Side-chain substitutions in a nanobody against an archaeal DUF504 protein

The starting design is a nanobody (VHH) of 125 residues, and the modelling finds no reliable position for it on its target, a DUF504 domain-containing protein from a Candidatus Woesearchaeota archaeon. All structures and binding outcomes here are computed, and none is measured in an assay.

Target sequence: MIFIKDYLNKIRWDDRMKPEEYTLTYLDRNKEEKEVPYLEIKEIGDDYIRVEKDKNKGFVEIPMHRIRKIKKSGFIVWQRYGTKEI

Starting design: QVQLVESGGGLVQAGGSLRLACIASGRIDIKYYMAWFRQAPGKEREFVAAIGLRYGFTYYGESVKGRFTISRDNAKNTVYLQMNRLKPEDTAVYFCAATKYLPGGPPSASSYDFWGQGTQVTVSS

Folding the sequences together gives this model.
């Protein structure tokens, strides 16, 4: 099993992975799933990510524990609790 | 097939700033990763910072995080290293490096195919 932080960093630095093919699914404060393109991640911290809000130039900080899934071209490649190694 | 030329090194007082540039020529394109390494006399080469040319992702060594900033200007095939709050411990020869394939991540010097000649940075107390 690969940890979410390591997977997110792998997408940036492994030239066989194309960041534009990836999206993340996270739970917001209302426990609703939201999906965000990987390329909107501006920072990968120790236990959070920061994602650019649209045209407002602000950021949303998402704790890593709220990230549920990573998809590659629509297919799940990482999933919290029951995650399959890819 | 890729040539790298560093510039901007010199002597600076502690607490000062310096900006290095690395100009790439030859068969370089947007798929490359570029990095700075440094080597002080008698020490192993140390990773400083890296940047991917296509997406602009950056990565910093712990000893320089918060003080140094790497950036790129793809129109000029140039990568910069802005060094602020310099310390005597930053004294080293700074090398620019480049590669198309970085499977071990930015700090692994063995992953880089092309290297510049280096530029000396000396920080006096």
């Amino acid at each position: 099993m690969i940890f979410i932080k390591d997977y997110l960093n792998k997408i940036r630095w492994d030239d066989r992975m194309k960041p534009e093919e990836y999206t993340l699914t996270y739970l917001d404060r209302n426990k609703e799933e939201k999906e965000v393109p990987y390329l909107e991640i501006k920072e990968i911290g120790d236990d959070y990510i920061r994602v650019e809000k649209d045209k407002n130039k602000g950021f949303v900080e998402i704790p890593m524990h709220r990230i549920r899934k990573i998809k590659k071209s629509g297919f799940i490649v990482w999933q919290r609790y029951g995650t399959k190694e890819i | 097939q890729v040539q790298l030329v560093e510039s901007g090194g010199g002597l600076v007082q502690a607490g000062g700033s310096l900006r290095l540039a690395c100009i790439a020529s030859g068969r370089i394109d947007i798929k490359y990763y570029m990095a700075w390494f440094r080597q002080a006399p008698g020490k192993e080469r140390e990773f400083v910072a890296a940047i991917g040319l296509r997406y602009g992702f950056t990565y910093y060594g712990e000893s320089v995080k918060g003080r140094f900033t790497i950036s790129r200007d793809n129109a000029k095939n140039t990568v910069y290293l802005q060094m602020n709050r310099l310390k005597p411990e930053d004294t080293a020869v700074y090398f620019c490096a480049a590669t198309k394939y970085l499977p071990g991540g930015p700090p692994s010097a063995s992953s880089y195919d092309f290297w510049g000649q280096g530029t000396q940075v000396t920080v006096s107390s």

Residues are numbered sequentially along each chain, without an antibody numbering scheme. Substitutions are always in the binder, and each variant is made from, and compared with, the best design so far, called the baseline.

Variant 1 combines Phe57Ser in CDR2 with Pro106Leu in CDR3. Neither original residue has contacts that can be assigned. With the pair applied, predicted binding is reduced. The variant is also unplaced, so neither the lost aromatic ring nor the lost proline can be singled out.

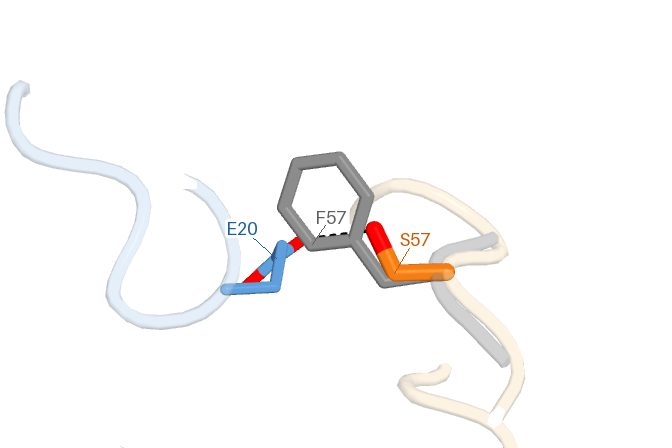
Phe57Ser near target Glu20, with the old binder laid onto the new pose; in close-ups the old side chain is gray, the new one orange and the target blue. Dashes in these pictures mark polar contacts in a single prediction; the description keeps to bonds found in a majority of the models.

Variant 2 puts positive charge into the same loops through Tyr55Arg and Pro106Arg, again replacing residues with no known partners. The computed consequence is weakened binding. Neither arginine can be assigned a partner, and the loss has no structural explanation.

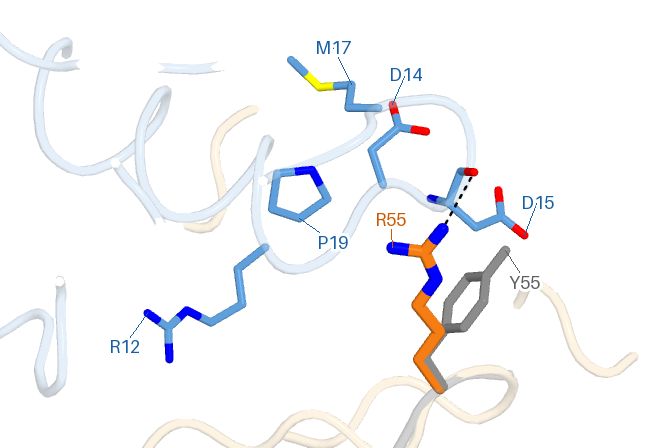
Tyr55Arg with target Arg12, Asp14, Asp15, Met17 and Pro19, the old binder laid onto the new pose.

Variant 3 makes Pro106Glu alone. The proline has no established contact, but its ring restricts the CDR3 backbone. The predicted affinity falls, and the binding position remains uncertain. Since leucine and arginine here also accompany losses, the loop may depend on the stiffness of proline.

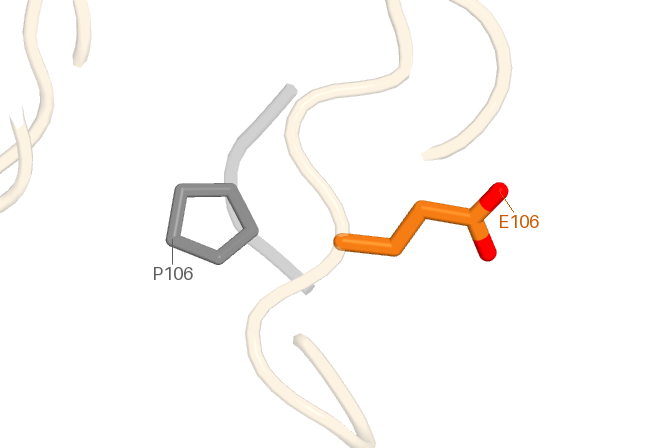
Pro106Glu, the old binder laid onto the new pose, with no target residue close enough to draw.

Variant 4 carries Leu102Trp, replacing a CDR3 leucine of unknown contacts with the largest aromatic side chain. Relative to the baseline, this makes a poorer predicted binder. No dependable pose emerges, so poor accommodation of the rigid indole ring is only a conjecture.

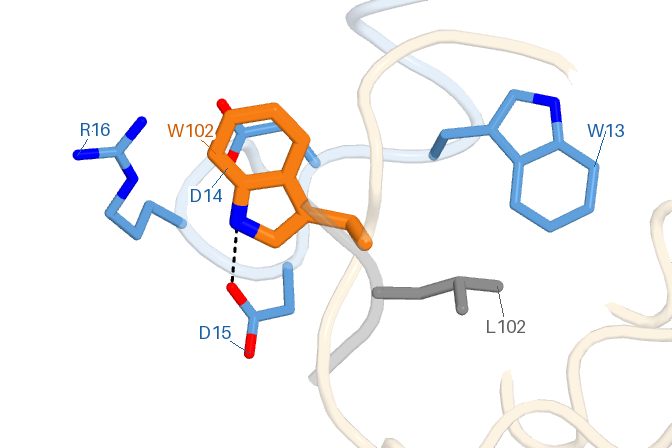
Leu102Trp with target Trp13, Asp14, Asp15 and Arg16.

Variant 5 introduces Phe57Asp, exchanging a CDR2 ring with no assigned partner for a small acid. With it applied, binding is presumably reduced. The variant remains unplaced, although this result and that for serine both fit a preference for a large nonpolar residue at 57.

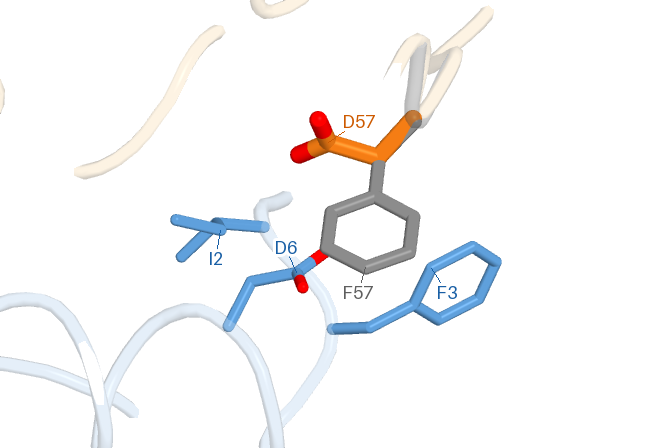
Phe57Asp with target Ile2, Phe3 and Asp6, the old binder laid onto the new pose.

Variant 6 trims the still unplaced CDR3 leucine to a methyl group with Leu102Ala. The modelled consequence is roughly preserved binding, and the baseline is unchanged. The pose is no clearer, but the leucine apparently contributes little in this background.

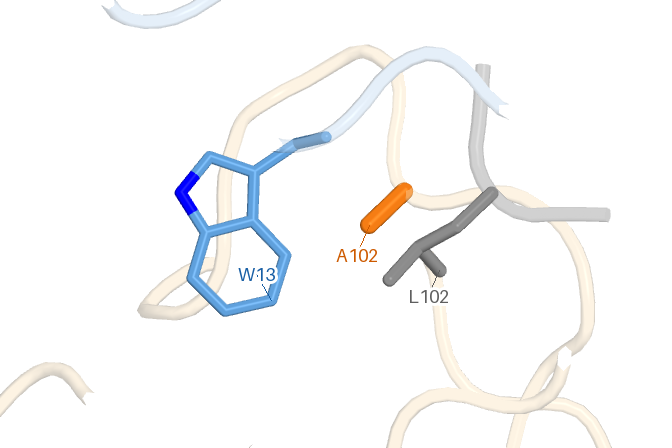
Leu102Ala with target Trp13.

Variant 7 pairs Tyr55Leu with Pro106His, at positions whose partners remain undefined. The predicted affinity falls. The complex is still too uncertain to interpret, and the loss could come from either substitution.

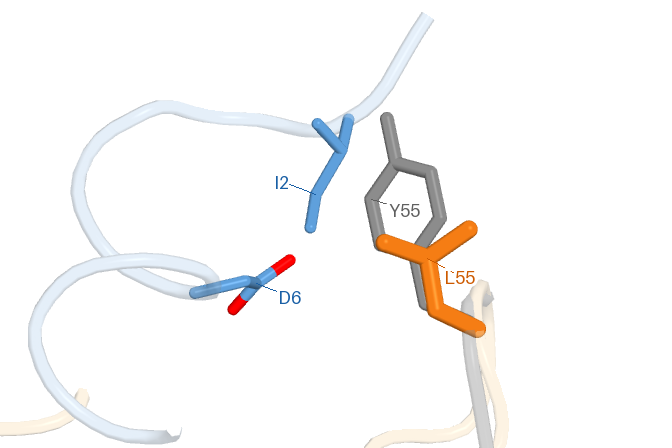
Tyr55Leu with target Ile2 and Asp6, the old binder laid onto the new pose.

Variant 8 makes Tyr59Leu in CDR2, where the tyrosine has no identifiable contact. This makes the nanobody a better predicted binder, and the variant becomes the baseline. A credible pose now appears, with Leu59 lying against Trp13 in a helix of the target. Leucine is smaller than tyrosine and lacks its hydroxyl, so it may let the binder settle more closely around that exposed indole.

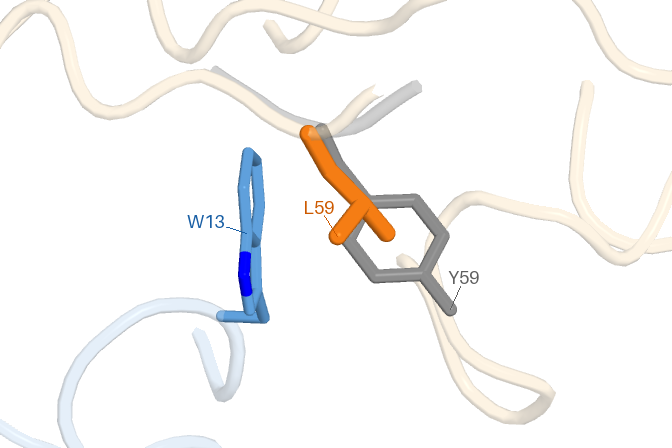
Tyr59Leu with target Trp13.

Variant 9 changes neighbouring CDR3 residues with Leu102Met and Pro103Arg. Leu102 only grazes target Trp13, and Pro103 makes no lasting contact. With both applied, predicted binding is enhanced, and the pair is carried forward. Met102 packs against Trp13, while Arg103 just reaches Asp15 in the adjoining target loop. Flexible, unbranched methionine can mould itself to a ring, and arginine brings positive charge toward an acid. Either could account for the gain.

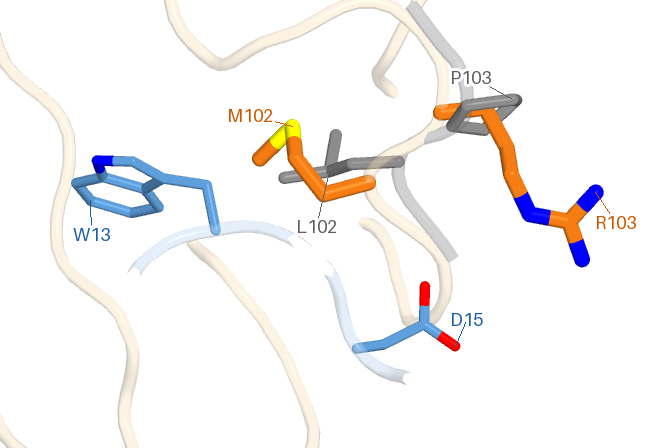
Leu102Met and Pro103Arg with target Trp13 and Asp15.

Variant 10 combines Tyr33Val in CDR1, Phe57Trp in CDR2 and Pro107Ser in CDR3. Tyr33 rests against target Trp13 and Asp15, Phe57 lies among Arg12, Trp13, Pro19, Tyr38 and Leu39, and Pro107 has no consistent partner. The computed consequence is strengthened binding, and all three enter the baseline.

Val33 keeps Trp13 but leaves Asp15, Trp57 touches the same residues as the phenylalanine, and Ser107 stays free of the target. Elsewhere, Met102 gains a backbone-to-backbone hydrogen bond with Asp15, and Arg103 packs against target Arg16. The smaller valine may make room for CDR3 to approach, and the larger indole may fill its site better, but their contributions cannot be separated.

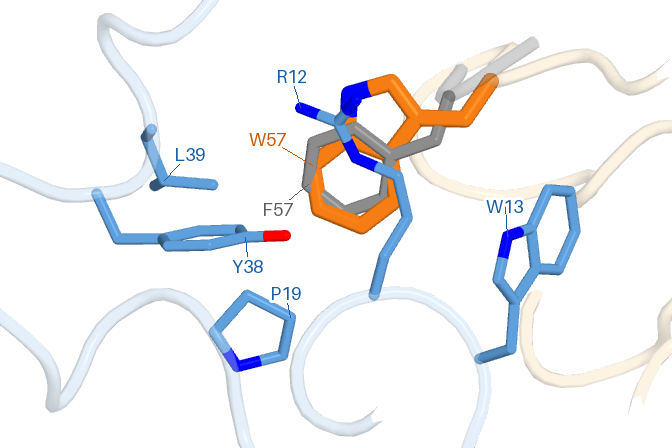
Phe57Trp with target Arg12, Trp13, Pro19, Tyr38 and Leu39.

Variant 11 makes Tyr55Leu and Pro106Ser. In the baseline, Tyr55 packs against target Pro19 and Leu39 and forms a hydrogen bond to Glu20, while Pro106 sits against Trp13. The predicted affinity falls sharply, and the defined pose is lost. Leucine cannot supply the tyrosine's hydrogen bond, and serine has neither the nonpolar ring nor the rigidity of proline. Either deficit, or both, may be responsible.

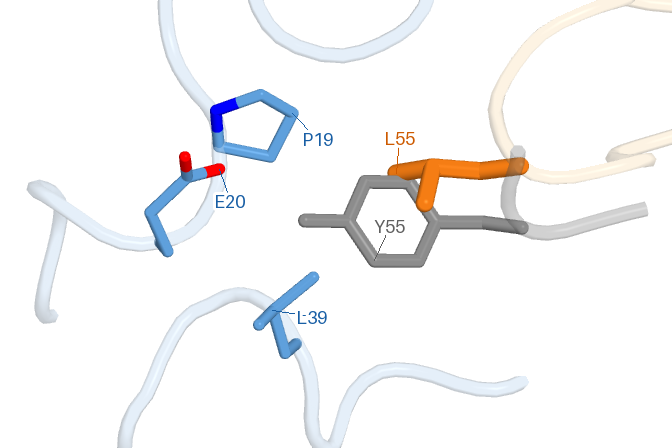
Tyr55Leu with target Pro19, Glu20 and Leu39.

Variant 12 carries Met102Phe alone. The methionine packs against target Trp13, and its backbone bonds to that of Asp15. Relative to the baseline, the result is a poorer predicted binder. Phe102 still meets Trp13, but the hydrogen bond disappears, as does the packing of binder Tyr101 against Asp15. A rigid ring probably shifts this stretch of CDR3, which would also fit the earlier loss with tryptophan. A side chain can thus disrupt a bond made entirely by backbone atoms.

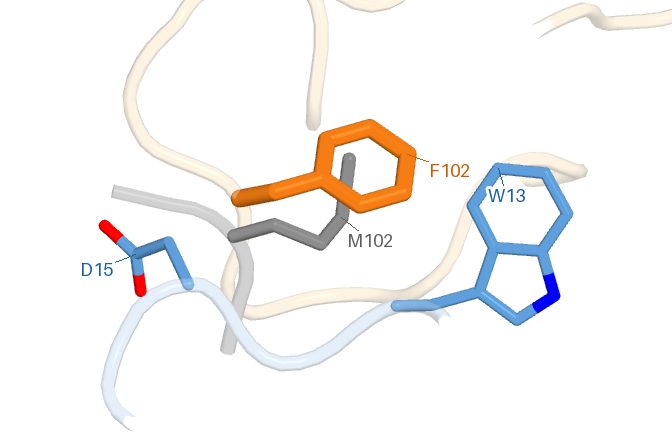
Met102Phe with target Trp13 and Asp15.

Variant 13 joins Leu59Ala in CDR2 with Ser111Asp in CDR3. By now Leu59 only brushes target Trp13, and Ser111 has no persistent contact. With these applied, binding is presumably enhanced, and the variant becomes the baseline. Ala59 brushes Trp13 too, and Asp111 finds no partner, so the contacts do not explain the gain. It does suggest that leucine's bulk is dispensable, and that the earlier benefit at 59 may have come from removing tyrosine.

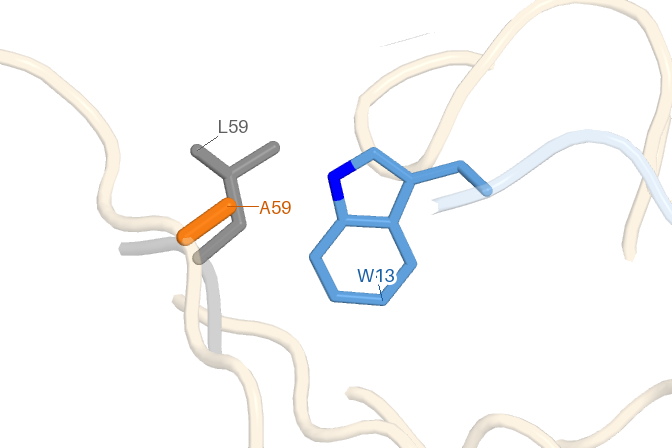
Leu59Ala with target Trp13.

Variant 14 combines Tyr55Val and Thr58Leu in CDR2 with Arg103Lys in CDR3. Tyr55 bonds to target Glu20 and packs against Leu39, and Thr58 lightly touches Trp13. Arg103 forms a salt bridge with Asp15 and lies against Arg16, despite their like charges. The modelled consequence is greatly weakened binding, with no reliable pose remaining. Valine lacks tyrosine's reach and hydroxyl, while lysine keeps the charge of arginine but not its flat guanidinium group. Both are plausible causes, and Leu58 cannot be excluded.

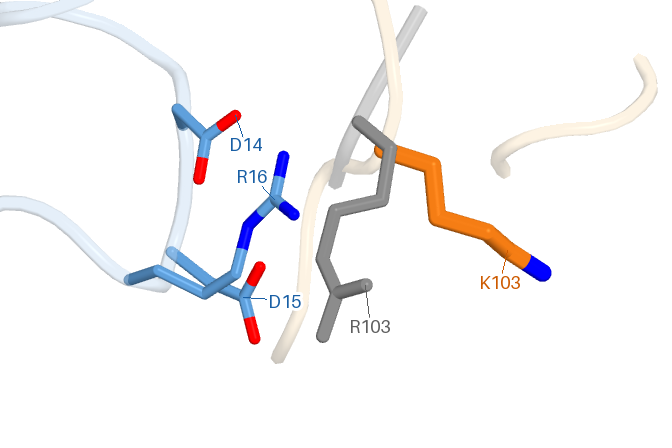
Arg103Lys with target Asp14, Asp15 and Arg16, the variant laid onto the earlier design's pose.

Variant 15 makes Ile30Ser in CDR1 and Gly52Leu in CDR2. Ile30 has no regular contact, and Gly52 lies at the fringe of target Trp13. The predicted affinity stays about where it was, and the baseline is retained. Ser30 remains free of the target. Leu52 and Ala59 now pack against Trp13, but Trp57 loses its contact with that ring. The new packing seems to replace existing packing rather than add to it.

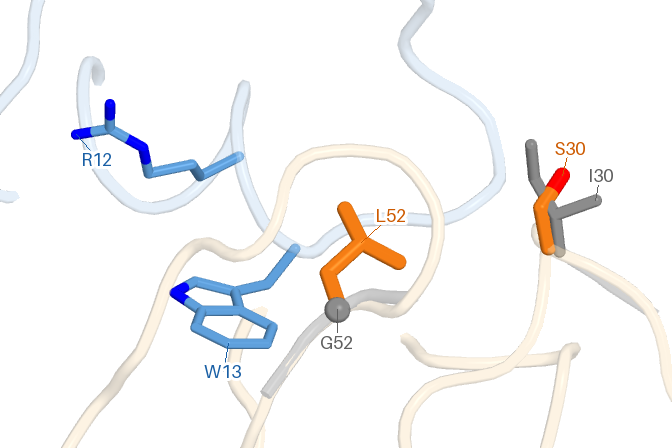
Gly52Leu and Ile30Ser, with target Arg12 and Trp13.

Variant 16 restores two starting residues through Trp57Phe and Arg103Pro. Trp57 occupies the patch formed by target Arg12, Trp13, Pro19, Tyr38 and Leu39, while Arg103 pairs with Asp15 and rests on Arg16. The reversions make a far poorer predicted binder. Phe57 keeps the same partners and Ala59 packs against Trp13, but Pro103 makes no stable contact. The lost salt bridge is the most visible explanation, although the smaller ring at 57 may also contribute.

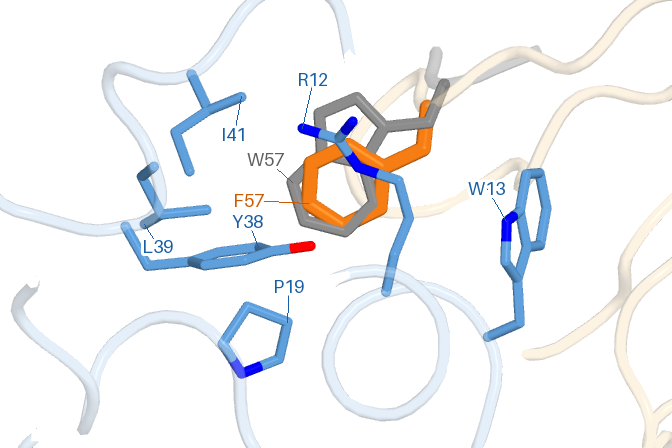
Trp57Phe with target Arg12, Trp13, Pro19, Tyr38, Leu39 and Ile41.

Variant 17 introduces Gly104Ser, at a CDR3 glycine that does not regularly touch the target. With it applied, binding is presumably maintained, and the baseline stands. Ser104 has no steady partner either, and the loop appears to tolerate a small side chain here.

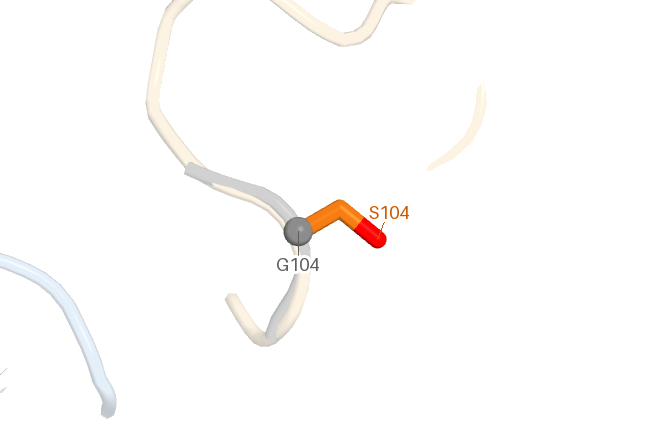
Gly104Ser, with no target residue close enough to draw.

The best design overall is variant 13, which carries Tyr33Val, Phe57Trp, Tyr59Ala, Leu102Met, Pro103Arg, Pro107Ser and Ser111Asp. It is predicted to bind far better than the starting design, through a confidently modelled interface.

Final design: QVQLVESGGGLVQAGGSLRLACIASGRIDIKYVMAWFRQAPGKEREFVAAIGLRYGWTAYGESVKGRFTISRDNAKNTVYLQMNRLKPEDTAVYFCAATKYMRGGPSSASDYDFWGQGTQVTVSS

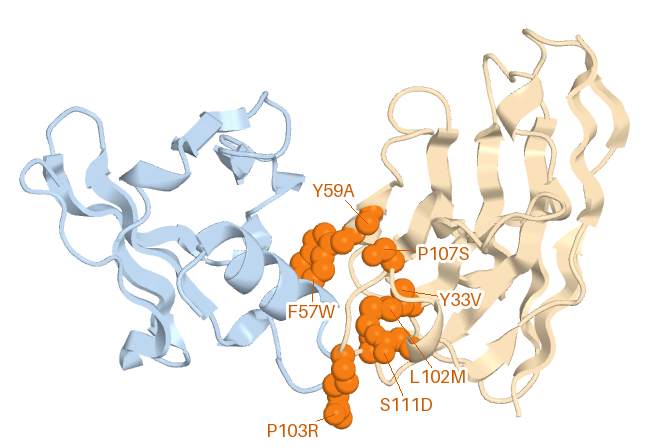
The whole final complex, with the target pale blue, the binder pale orange and side chains that differ from the start as orange spheres.

On this target, the predictions favor a binder that surrounds the helical Trp13 with nonpolar side chains, here Val33, Trp57, Met102 and Pro106. Position 57 suits a large aromatic residue that also spans target Arg12, Pro19, Tyr38 and Leu39. Tyrosine at 55 combines packing on Leu39 with a hydrogen bond to Glu20. At the target's loop, the preferred arrangement is a flexible methionine at 102, whose backbone bonds to Asp15, and an arginine at 103 that pairs with the same acid and lies along Arg16. Position 59 does well with a small aliphatic residue.

The predictions disfavor aromatic rings at 102, small polar residues at 57, and replacement of Tyr55, Arg103 or Pro106, although the evidence for Tyr55 and Arg103 comes only from combined substitutions. Further bulk beside Trp13 offers no evident advantage when it displaces packing that is already there.